# Fitting a minibinder to a CRM domain protein

A phenylalanine is the lone aromatic residue at the heart of this site, which spans helices and strands of a CRM domain-containing protein from Thermoprotei. The binder is a helical protein of 91 residues. All structures and binding effects here are computed, not measured in a laboratory.

Target sequence: MSKKLKELKKYCQQRKPDVRIGKAGISEGILKEIDRRLEEQGIVKVKILKAAFNVEKKDRFQIAKEVAEKLGAVLVEVRGKTFTVYREKRARRKNLKPVRE

Starting binder: MSEEERQRRVVRRFRRVMKKLNPKYSDREIDGLYFDAFYELRKLTGDPDIATFSAKQMASAEVSKGVEDEAEFEAAVAEEEELEAAEEAQQ

Computed backbone of the complex, before any changes:
Amino acid sequence: MSKKLKELKKYCQQRKPDVRIGKAGISEGILKEIDRRLEEQGIVKVKILKAAFNVEKKDRFQIAKEVAEKLGAVLVEVRGKTFTVYREKRARRKNLKPVRE
Amino acid sequence: MSEEERQRRVVRRFRRVMKKLNPKYSDREIDGLYFDAFYELRKLTGDPDIATFSAKQMASAEVSKGVEDEAEFEAAVAEEEELEAAEEAQQ
């Protein structure tokens, strides 16, 4: 088991959520907040509030998968009404700049 | 141990737990869900351990459709983790 996975599993087990998805559902605003935290700490635990389920009409796995896909992140765990996503910091992503040629 | 042999052990353990959680799924269906996710996640992460962990989450999401009790799902995940730890201790 890699050291990174051990850290991720420990994080998943310990945590109060960093971010909550509420009545706005999977909004641009909440995605930007999760994205910002992913850039700062690489891993984010998200709570899905009852209102989000009502608005999205999706189960916890569908919501978690959609968020991870939209942010280019990896879904690490779904636990109760929470899920955890991981993404390597953007500064370490290939430093891809627009290349015209 | 080769990564292929490791993955066979992972999926054998995983499917045992998943069939207990939702008996309508066949071995072939569970293996397919797992490996489809694993290969994509391996490319995305470059880390087979993270890919394995995440692929189990993704495959169990599909297998757990129709299973109402989140506590039952979480118990299945815990059981699989205990079995994994026991197998690694024997190695």

Each variant is built on the template, the best design so far, and compared with it. Swaps always refer to the binder.

## The target's first helix

Only variants that improve binding fit the budget. Does F53R+A61V qualify?

Prediction: It doesn't; modelled binding goes down. On binder helix 3, F53 rests against target L5 and K9, and A61 against target F61. The variant finds no reliable pose. Arginine may repel the lysine, or valine may crowd the ring.

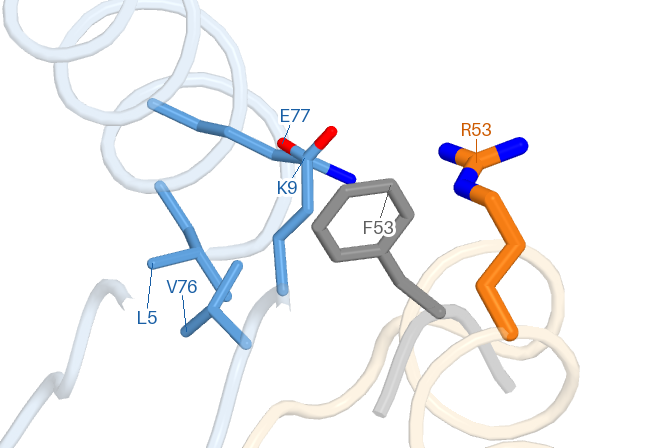
F53R, with the old side chain gray, the new one orange, and target L5, K9, V76 and E77 blue. Here and below, any dashes link polar atoms that lie close in one sampled model; only those that persist from model to model count as bonds in the text.

Hypothetically, would D49V+F53D make binding worse or better?

Prediction: Far worse, with no dependable placement in the model. Valine cannot keep binder D49's hydrogen bond to the backbone of target S2, and aspartate probably replaces F53 poorly against target L5. Either loss could matter.

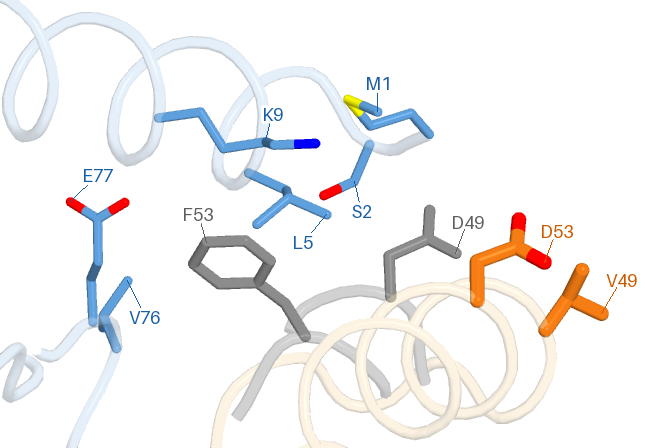
D49V+F53D overlaid on the template's pose, near target S2, L5 and K9.

## Charges along binder helix 4

True or false: L41F+E70R strengthens binding.

Prediction: False; computed binding weakens. In the template, L41 grazes target V74 and E70 lies against target R60. The new pose is uncertain, but facing arginines may repel, and phenylalanine may be too bulky.

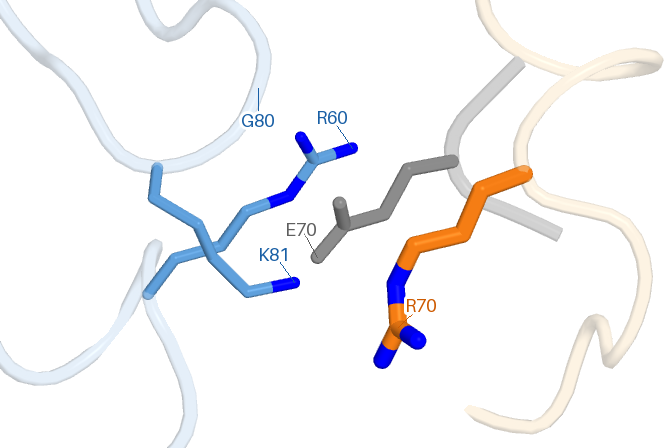
E70R overlaid on the template's pose, near target R60, G80 and K81.

Does E72L+E81R earn a place in a budget reserved for better binders?

Prediction: It does; expected binding goes up. Binder E81 sits near a like charge, target E77, and arginine turns that repulsion into a salt bridge. Binder E70 also gains a bridge to target R60. Position 72 has no steady contact either way, so E81R is the likelier cause. This variant becomes the template.

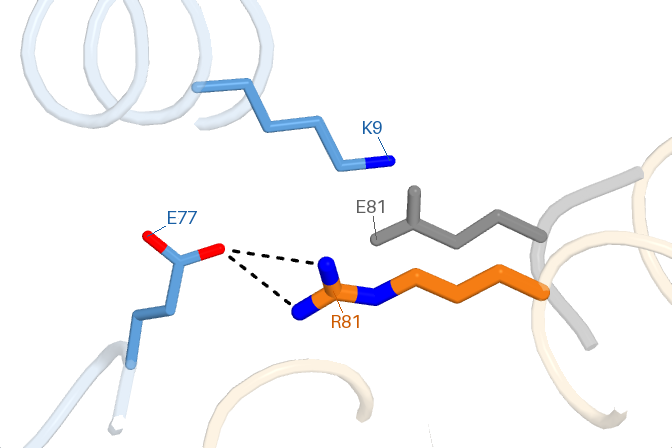
E81R beside target K9 and E77.

## Binder helix 3 and the middle of the site

Would D47N+M58F help or harm binding?

Prediction: It greatly harms modelled binding. Binder D47 hydrogen-bonds to target S2, while M58 lies against target K65 and L75. No trustworthy pose emerges. A rigid ring may not fit where flexible methionine does, or asparagine may weaken the hydrogen bond.

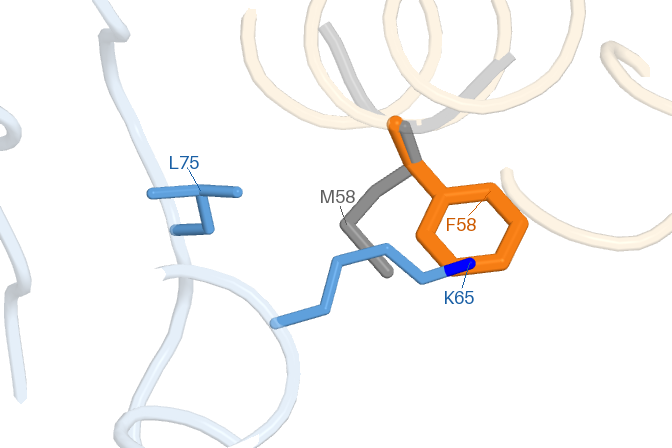
M58F overlaid on the template's pose, near target K65 and L75.

True or false: D36R+S60F tightens binding.

Prediction: True; computed binding improves greatly. Binder S60 has no lasting contact, whereas F60 meets target F61. Binder Q57 also gains that ring and a hydrogen bond to the backbone of target V76, although binder E70 loses its salt bridges. Aromatic packing plausibly explains the gain, since position 36 makes no steady contact. Both swaps enter the template.

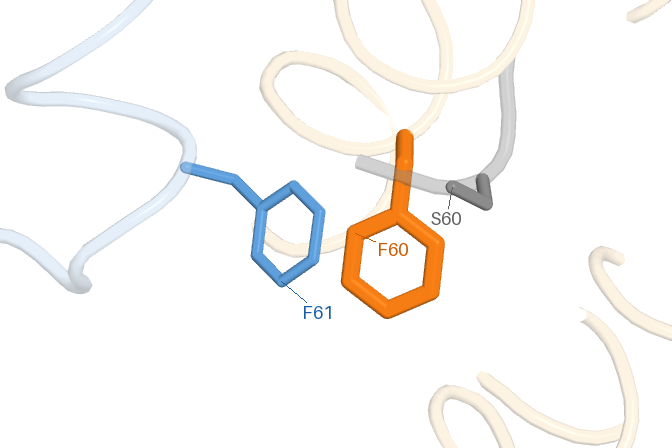
S60F beside target F61.

If only gains are affordable, does A61G+E88D qualify?

Prediction: No; expected binding drops sharply. Binder A61 nestles against target F61, Q62 and K65, which glycine only brushes. Binder D88 keeps the salt bridge to target K9, so suspicion falls on glycine, which removes a methyl group and can loosen a helix.

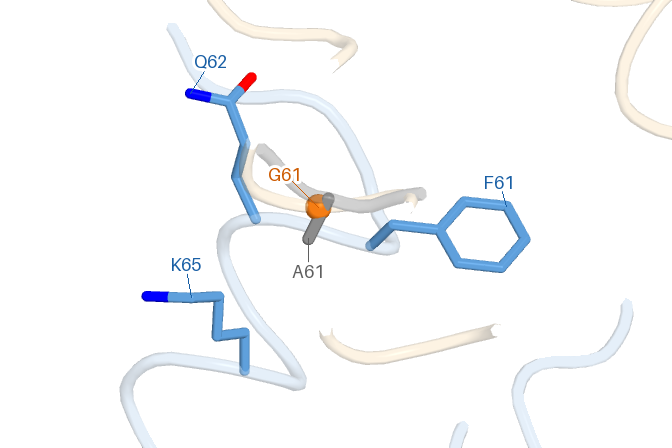
A61G beside target F61, Q62 and K65.

Would binding be better or worse with D49E+Q57N?

Prediction: Much worse in the model. Binder Q57 touches target F61 and E77 and hydrogen-bonds to the backbone of target V76 and V78. Asparagine, one carbon shorter, merely touches target L75. Binder E49 retains its contacts with target M1 and S2, suggesting that lost reach at 57 matters.

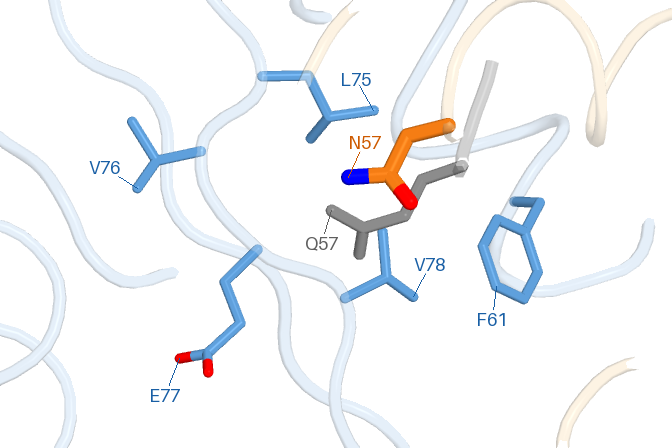
Q57N beside target F61 and L75 through V78.

## The helical flanks of the site

True or false: I50H+E88D improves binding.

Prediction: False; modelled binding is far weaker, and the pose unresolved. Binder I50 sits among target K4, L5 and L8, a largely greasy patch that probably suits polar histidine poorly. Shortening binder E88, which contacts target M1 and K9, may contribute.

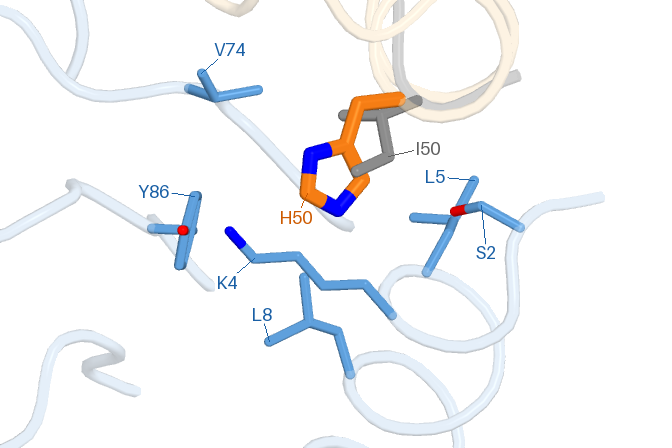
I50H beside target K4, L5 and L8.

Is F73Q+E88F worth funding if binding must rise?

Prediction: No; computed binding falls steeply. Binder position 73 trades packing against target D59 and F61 for a hydrogen bond to D59. Binder F88 still touches target M1 but cannot form the salt bridge to K9. Both losses may count.

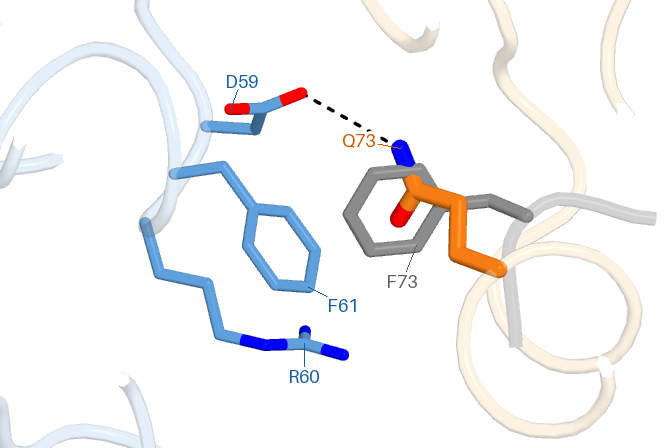
F73Q beside target D59, R60 and F61.

Suppose the binder carries F60E+K65E. Is it better or worse?

Prediction: Far worse, and the modelled pose shifts. Binder position 60 lets go of target F61, while binder loop position 65 exchanges contact with target Q62 for a salt bridge to R60. The new charge pair apparently cannot offset the lost packing.

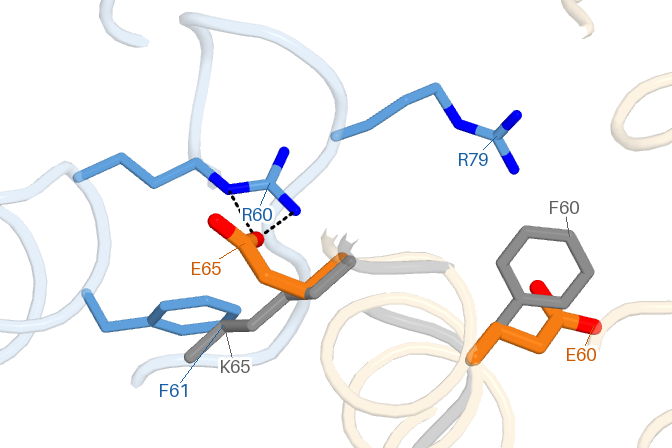
F60E+K65E near target R60, F61 and R79, with the old binder overlaid on the new pose.

True or false: F53E+Q57N makes a stronger binder.

Prediction: False; expected binding declines. Binder E53 forms a salt bridge with target K9 but gives up the ring's contacts with target L5, V76 and E77. Binder N57 again lacks the backbone hydrogen bonds. The two effects cannot be separated.

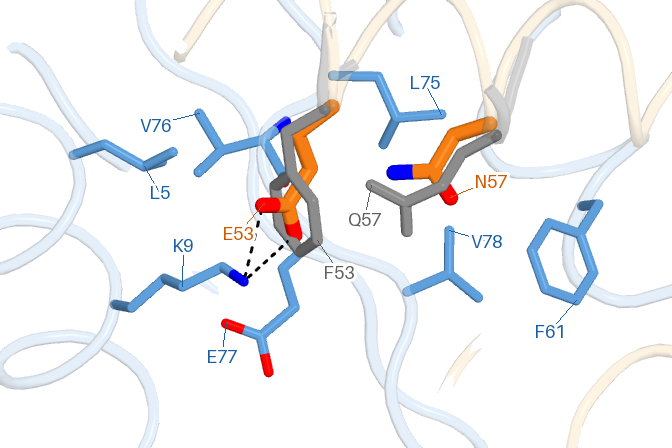
F53E+Q57N beside target L5, K9, F61 and L75 through V78.

Does I50D+E84W make the cut when only improvements count?

Prediction: It doesn't; computed binding plunges, leaving no credible pose. Aspartate at 50 would bury a charge against target L5 and L8, which is probably costly. Binder E84 only skims target K9, though a bulky tryptophan there could also interfere.

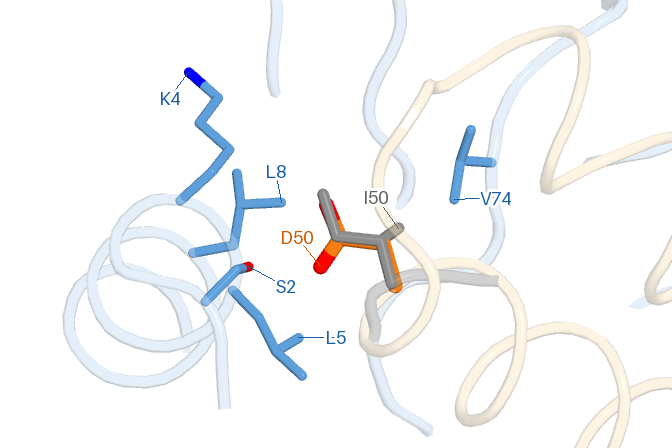
I50D overlaid on the template's pose, near target K4, L5 and L8.

## Along the target's strand

Would L41A+Q57N leave binding better or worse?

Prediction: Worse, as modelled. Binder A41 still touches target V74. Binder N57 contacts target L75 and V78 without glutamine's hydrogen bonds. Every variant containing Q57N loses ground, which implicates it, although it never appears alone.

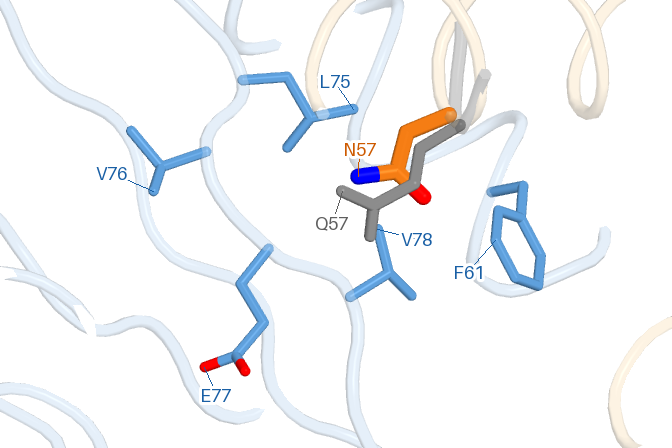
Q57N beside target F61, L75, V76 and V78.

True or false: S54Y+A61M raises affinity.

Prediction: False; expected affinity is much lower, with no convincing pose. Binder S54 hydrogen-bonds to the backbone of target L75, and A61 tucks against target F61, Q62 and K65. Both replacements are much larger and may force the surfaces apart.

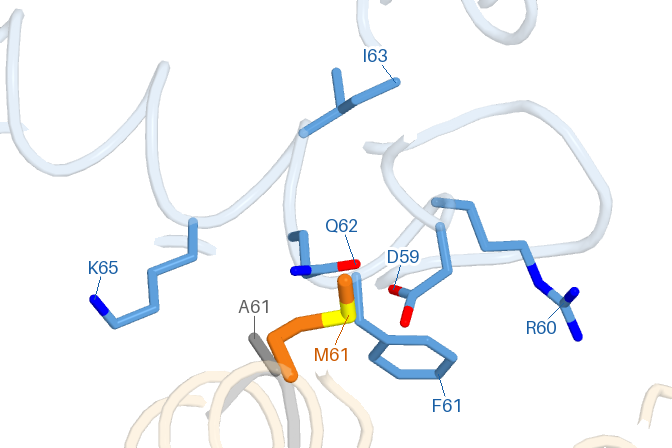
A61M overlaid on the template's pose, near target F61, Q62 and K65.

With money only for stronger binders, does S54A+F60L qualify?

Prediction: No; modelled binding suffers badly. Binder A54 touches target V76 but lacks the hydroxyl that bonds to L75. Binder L60 makes no steady contact with target F61, and binder Q57 loses both that ring and its bond to target V76. Hydrophobicity alone may be insufficient at 60, though the missing hydroxyl could share the blame.

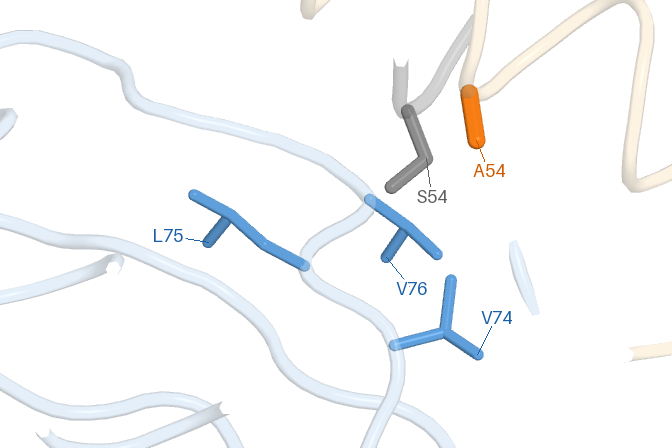
S54A beside target V74, L75 and V76.

## The whole interface

The best design carries D36R+S60F+E72L+E81R and is predicted to bind far better than the start, with a confidently modelled interface.

Final binder: MSEEERQRRVVRRFRRVMKKLNPKYSDREIDGLYFRAFYELRKLTGDPDIATFSAKQMAFAEVSKGVEDEALFEAAVAEERELEAAEEAQQ

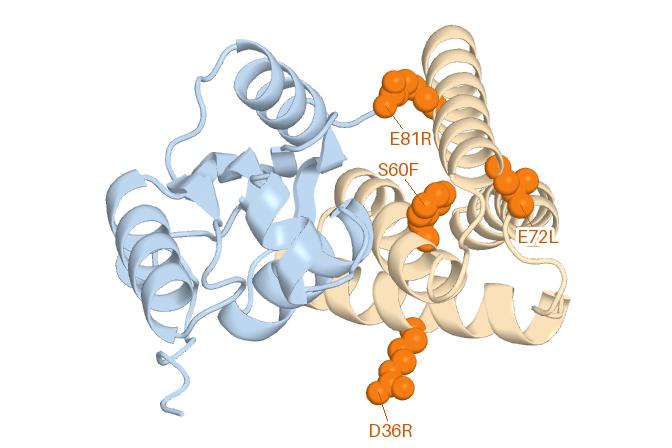
The final complex, with the target pale blue, the binder pale orange and side chains changed from the start as orange spheres.

The predictions favor an interface carried by binder helix 3, though paired swaps make each position's role an inference. Target F61 is best surrounded by aromatic rings at binder 60 and 73, with a small alanine at 61. The target's first helix suits hydrophobic binder I50 and F53. The strand's backbone calls for hydrogen bonds from a short serine at binder 54 and a longer glutamine at 57, with flexible M58 alongside.

At the edges, the predictions favor complementary charge, such as an acid at binder 88 facing target K9. Arginine appears preferable to glutamate at binder 81, although its bridge to target E77 is not among the final contacts. They argue against polar or charged replacements at binder 50, 53 and 60, extra bulk at 54 and 61, glycine at 61, and a shorter side chain at 57.